# Tuning a minibinder against a response regulator receiver protein

A phenylalanine sits on a helix of our target, a response regulator receiver protein from Desulfovibrionaceae. Acidic side chains lie beside it, a histidine and an arginine follow along the helix, and a loop of valine and proline runs nearby.

The target sequence: MKIMIVEKDLEFREHLALRLESAGLTVSESGNLQEAEKLARKSNSELDCVVLGLSGFGRSSLEFMENISTAVPELKVVLINRHNKIPLSIEAMNLGACAEISVPVDIAALAKTLHRCCSGCADKEH

The starting binder, 86 residues long: MSIEELIKLIKELLKIAKELAKLLDEEEQKQQEKRIKRLEKRYKKAKTSEEYQFVYYLVIILLEYIIERVEERIKRKGGRKGGKKR

Predicted starting complex, target first:
Amino acid sequence: MKIMIVEKDLEFREHLALRLESAGLTVSESGNLQEAEKLARKSNSELDCVVLGLSGFGRSSLEFMENISTAVPELKVVLINRHNKIPLSIEAMNLGACAEISVPVDIAALAKTLHRCCSGCADKEH
Amino acid sequence: MSIEELIKLIKELLKIAKELAKLLDEEEQKQQEKRIKRLEKRYKKAKTSEEYQFVYYLVIILLEYIIERVEERIKRKGGRKGGKKR
């Protein structure tokens, strides 16, 4: 399973990637929504999921979600919500996010959620 | 937990992480030491309890990763012939 972590906080992004790679996932990273969108739109990206950290991007996350759902409808999105003050996560779930995980993130639970959301990922070569 | 208790815990966990990183190969040790130094800078800049709690969380994630890497290296030494390349 191939995933991209889209998270603005460098240490958080990097530490999640290290742990998810140890759990057997193929992981790429982006700290920038525009870059992440370009990578996800590539015809040969082979991404199964995006893990989107909402906290640093604000409402731009919603535009990203809309663009991805239109351009790459089979790509699943799992949210990480670090701040529990804003209805942003509700709007993102309404735009089609598969799941949301709160900080502190249990890596085993995140990996399990990614497998559940992206259960068809093994077919991407076809 | 008070901010003072969080700072003390963060310092001790980072010290443990540094000691465990010495059990990794030279290249990986340098990578982990760089990550540890970034976390040290971060908690020294922190001001709020929320900021310290998040640094503590980041330290825990990294420490768990380092432990996994050390365990993997021990398995390789115990289960592999010396000198094998990957």

The binder's second helix presents arginines to the target's Asp9, Glu11 and Glu14, while its third helix lies across Phe12, His15 and Arg19. Each step alters the parent sequence, meaning the best design so far. All structures and outcomes here are computed predictions, not measurements.

## Step 1: F54W

Q: Is F54W predicted to be a help, a hindrance or neither for binding?

A: A help. On the binder's third helix, Phe54 rests against the target's Phe12, Arg82 and Val103. Tryptophan keeps those neighbours and adds a hydrogen bond to Asp9, so its ring NH plausibly explains the gain. F54W enters the parent sequence.

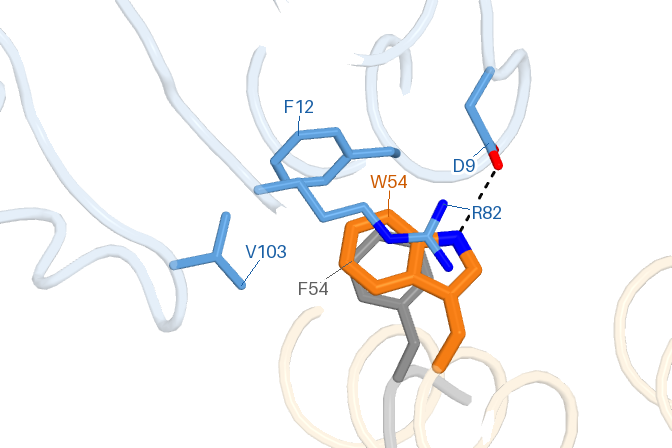
F54W, with the old side chain gray, the new one orange, and target Asp9, Phe12, Arg82 and Val103 blue. In every panel, a dashed line is a polar contact in that particular model; some don't hold up in repeat predictions, and the text doesn't count them.

## Step 2: Y57N and R69I

Q: Do Y57N and R69I make the modelled binding less effective?

A: Yes, less effective. Asparagine keeps binder Tyr57's hydrogen bond to the target's Val105 backbone but no longer reaches Phe12. Position 69 makes no lasting contact either way, so the lost ring is the likelier cause, though neither substitution is tested alone.

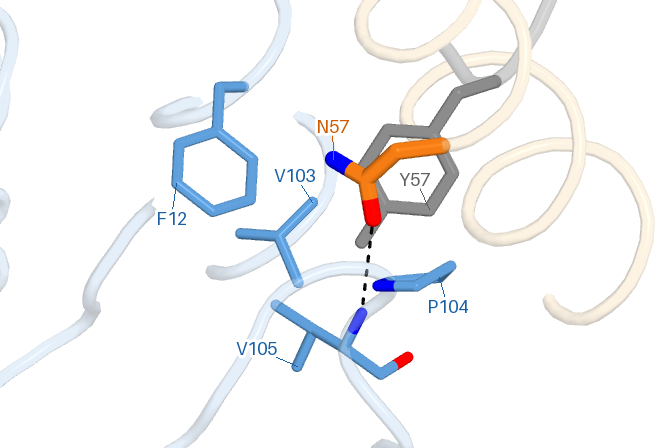
Y57N beside target Phe12, Val103, Pro104 and Val105.

## Step 3: E64Q

Q: Does the E64Q variant lose predicted affinity?

A: No, it is roughly preserved. Binder Glu64's salt bridge to target Arg19 becomes a hydrogen bond, which apparently serves about as well. The parent sequence keeps Glu64.

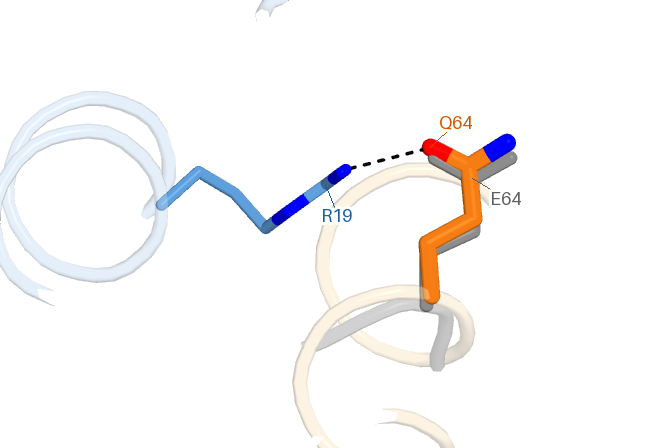
E64Q beside target Arg19.

## Step 4: R42Y

Q: Is R42Y expected to bind worse than the parent sequence?

A: Yes, far worse. On the binder's second helix, Arg42 forms salt bridges with the target's Asp9 and Glu11. The tyrosine variant cannot be placed reliably, so its contacts are unknown, but removing the positive charge probably matters.

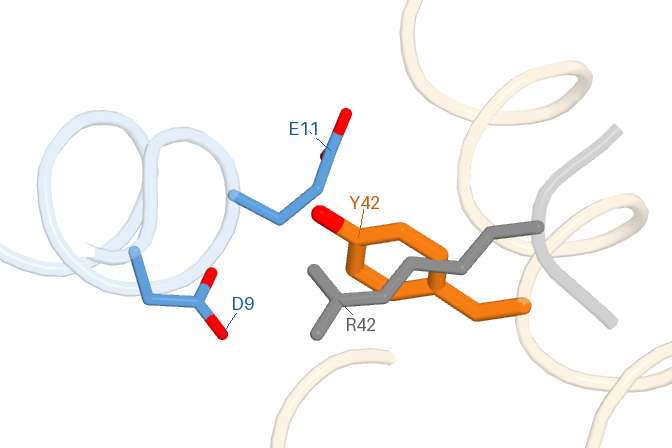
R42Y with target Asp9 and Glu11.

## Step 5: W54D

Q: What is the predicted verdict on W54D: help, hindrance or neither?

A: A hindrance. Aspartate gains a salt bridge to the target's Arg82 and a hydrogen bond to His83, but gives up Asp9 and Val103. Binder Tyr57 also loses its backbone hydrogen bond. The new polar contacts seem a poor trade for a large ring.

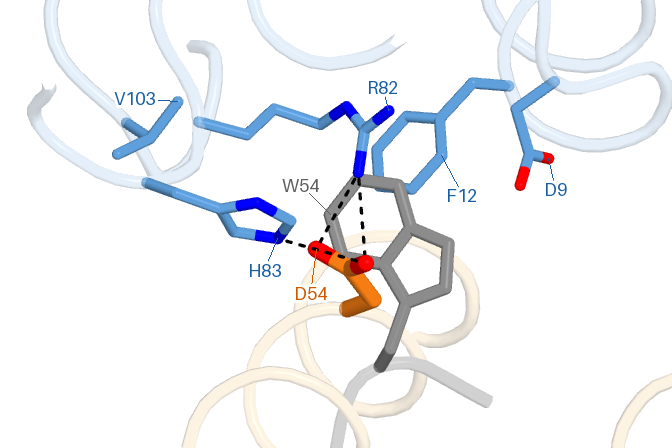
W54D among target Asp9, Phe12, Arg82, His83 and Val103.

## Step 6: L58E

Q: Does L58E render the binder less effective in the prediction?

A: Yes, much less. Binder Leu58 nestles against the target's Glu11 and Phe12, and the variant has no dependable docked position. Glutamate would probably bury a negative charge beside an already acidic patch.

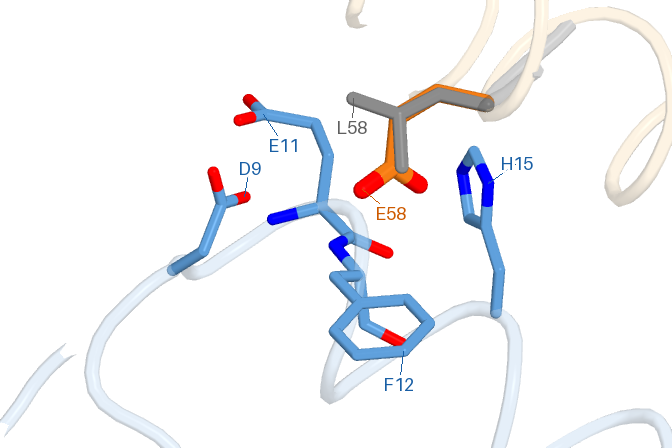
L58E laid onto the parent's pose, with target Asp9, Glu11, Phe12 and His15.

## Step 7: Y65A

Q: Does Y65A cost the binder any computed affinity?

A: No, it gains some. Alanine still touches the target's Leu18 and Arg19, as tyrosine does, and binder Glu64 and Glu68 now press against Arg19 too. Removing bulk may let the third helix settle closer. Y65A is carried forward.

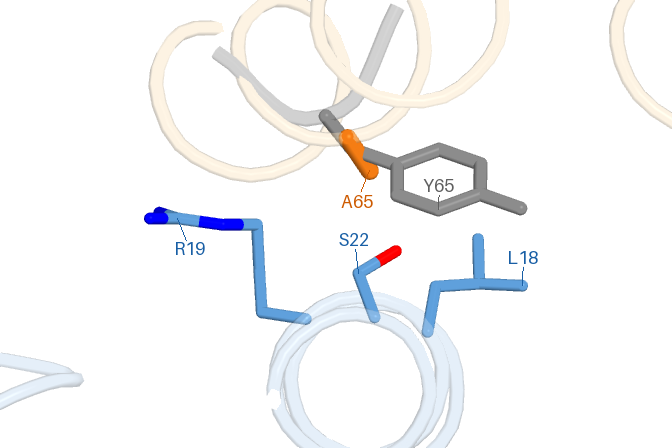
Y65A facing target Leu18, Arg19 and Ser22.

## Step 8: E68R and R69W

Q: With E68R and R69W, is predicted binding worse than the parent's?

A: Yes, by a wide margin. Binder Glu68's salt bridge with target Arg19 gives way to neighbouring positive charges, while Trp69 finds no stable partner. Binder Leu39 and Leu58 also lose interactions with His15. Repulsion is a likely cause, although the substitutions' effects cannot be separated.

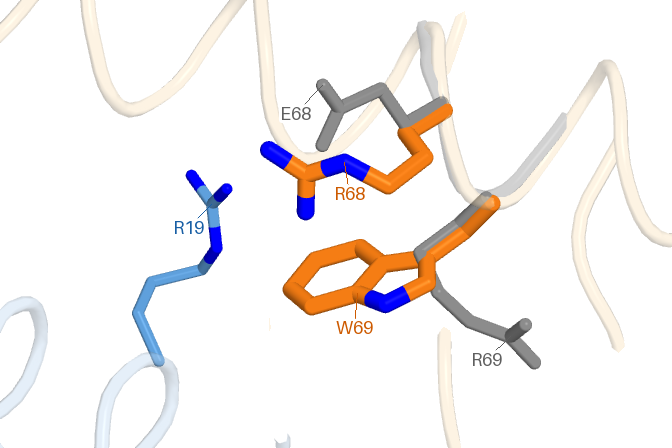
E68R and R69W with target Arg19, the old binder laid onto the new pose.

## Step 9: I61L and E68D

Q: Do I61L and E68D together help or hinder modelled binding, or do neither?

A: They help. Binder Leu61 meets the same target residues as isoleucine (Phe12, His15 and Arg19), and Asp68 preserves the salt bridge to Arg19. Binder Glu72 gains a hydrogen bond to target Ser22. The contacts do not reveal which substitution matters, and both join the parent sequence.

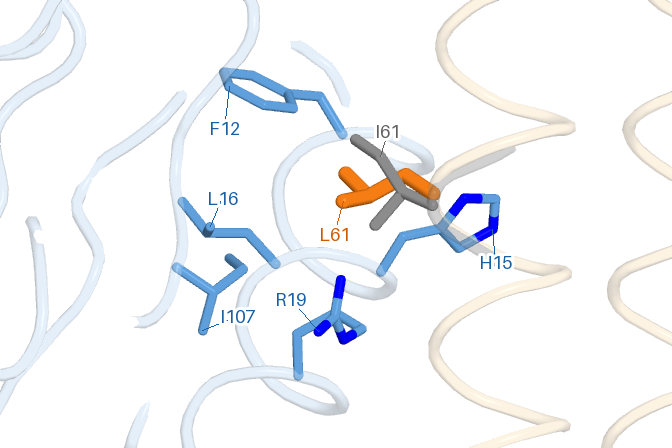
I61L among target Phe12, His15, Leu16, Arg19 and Ile107.

## Step 10: E72M

Q: Is E72M expected to make the binder less effective?

A: No, about equally effective. Methionine only grazes the target's Ser22, where glutamate forms a hydrogen bond, suggesting that this peripheral bond contributes little. Glu72 stays.

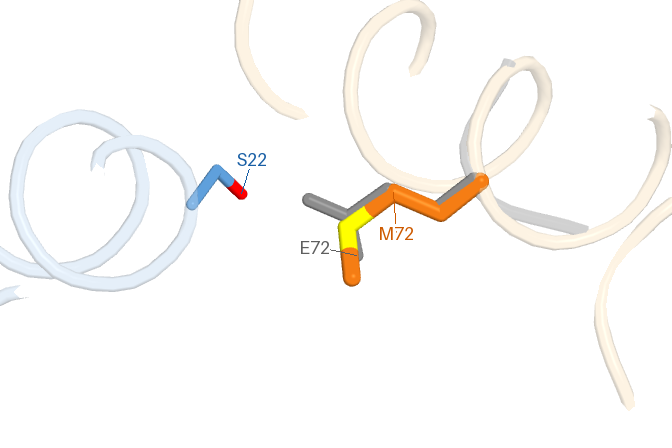
E72M beside target Ser22.

## Step 11: L62H

Q: Does the L62H variant lose predicted affinity?

A: Yes, a great deal. Binder Leu62 lies against the target's His15, which the new histidine hardly reaches. Binder Leu39 also slips off His15, and Leu61 and Glu64 lose their packing against Arg19. A polar ring here seems to unsettle the surrounding fit.

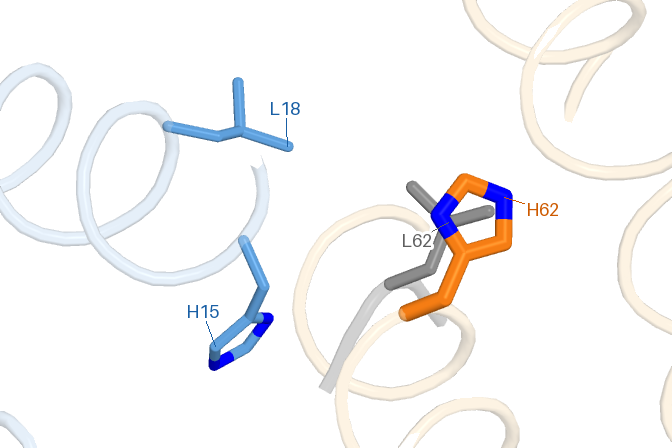
L62H beside target His15 and Leu18.

## Step 12: Y57R and A65L

Q: Is the variant with Y57R and A65L computed to bind worse than the parent sequence?

A: Yes, it is worse. Binder Arg57 retains target Val103 but loses tyrosine's contacts with Phe12, Pro104 and Val105. Leu65, though larger than alanine, merely brushes the target's Leu18 and Arg19. The missing ring, the added bulk or both could be responsible.

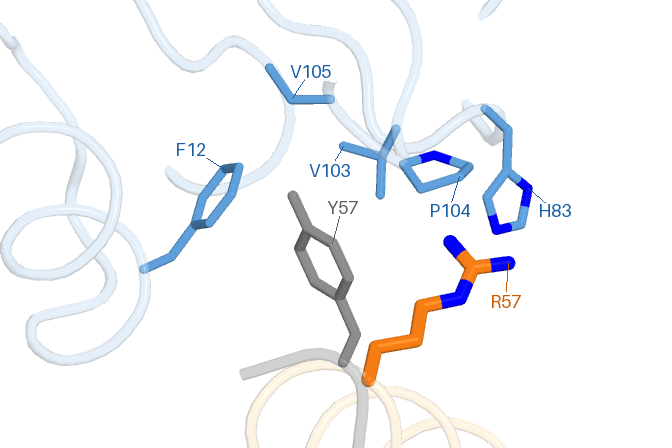
Y57R with target Phe12, His83, Val103, Pro104 and Val105.

## Step 13: R42F and L58D

Q: Are R42F and L58D a predicted help, a hindrance or neither?

A: A major hindrance. No trustworthy arrangement of the complex emerges. The pair removes the binder's positive partner for target Asp9 and Glu11 and replaces a nearby leucine with an acid. Both plausibly hurt, echoing R42Y and L58E.

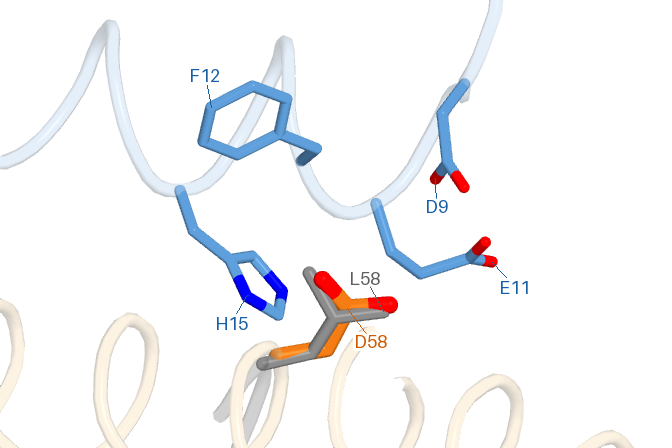
L58D laid onto the parent's pose, with target Asp9, Glu11, Phe12 and His15.

## Step 14: W54H

Q: Does W54H leave the binder less effective in the model?

A: Yes, less effective. Histidine hydrogen-bonds to the target's Asp9 and Arg82 but loses tryptophan's contact with Phe12 and Val103. Together with W54D, this suggests that polar bonds cannot replace broad hydrophobic coverage here.

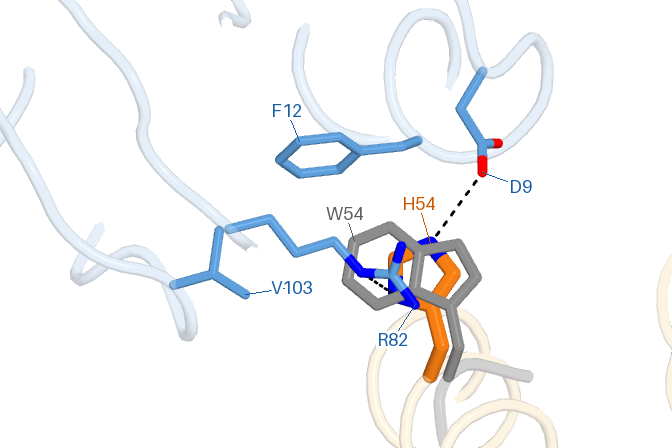
W54H among target Asp9, Phe12, Arg82 and Val103.

## Step 15: R38K

Q: Does R38K lower the expected affinity?

A: No, it stays about level. On the binder's second helix, Arg38 pairs with the target's Glu11 and Glu14. Lysine keeps the Glu14 salt bridge and still leans on Glu11, which appears sufficient. The parent sequence retains arginine.

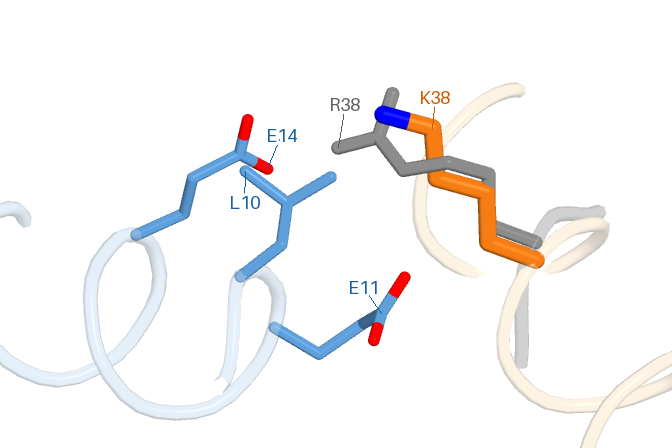
R38K near target Leu10, Glu11 and Glu14.

## Step 16: L61R

Q: Is L61R predicted to bind worse than the parent sequence?

A: Yes, far worse. Leucine spans the target's Phe12, His15 and Arg19, whereas arginine keeps only His15. Binder Arg35, Leu39 and Leu58 lose contacts too. A long, charged side chain probably fits poorly in this central spot, especially near Arg19.

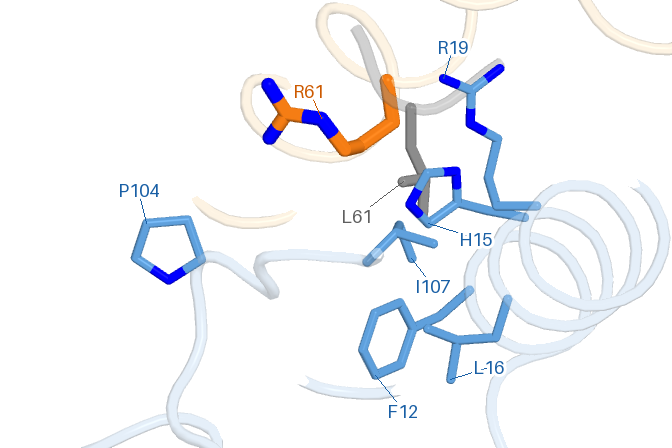
L61R among target Phe12, His15, Leu16, Arg19, Pro104 and Ile107.

## The resulting design

The best design carries F54W, I61L, Y65A and E68D, and is predicted to bind far better than the starting binder.

Its sequence: MSIEELIKLIKELLKIAKELAKLLDEEEQKQQEKRIKRLEKRYKKAKTSEEYQWVYYLVILLLEAIIDRVEERIKRKGGRKGGKKR

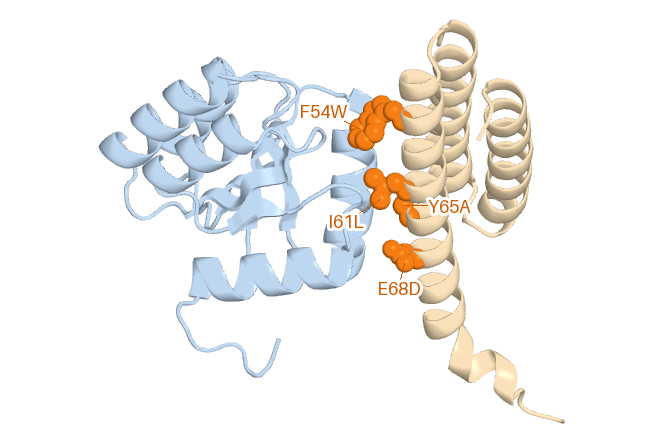
The final complex, with the target pale blue, the binder pale orange, and the side chains from F54W, I61L, Y65A and E68D as orange spheres.

## What this target wants

The predictions favor a hydrophobic core over the target's Phe12 and His15, supplied by leucines at binder positions 58, 61 and 62. Beside it, they prefer tryptophan at 54, which covers Phe12 and Val103 while bonding to Asp9. Tyrosine appears to suit 57, against the target's loop, though it is only ever replaced alongside another substitution.

Around that core, they favor complementary charges: arginine at binder position 42 for the target's Asp9 and Glu11, and probably an acid at 68 for Arg19. Small alanine does better than tyrosine at 65. Positions 38, 64 and 72 are more forgiving, accepting lysine, glutamine and methionine respectively.

The changes to avoid, by these predictions, are charged or polar side chains in the leucine core, small polar residues at 54, aromatic replacements for Arg42, and probably a positive charge facing the target's Arg19.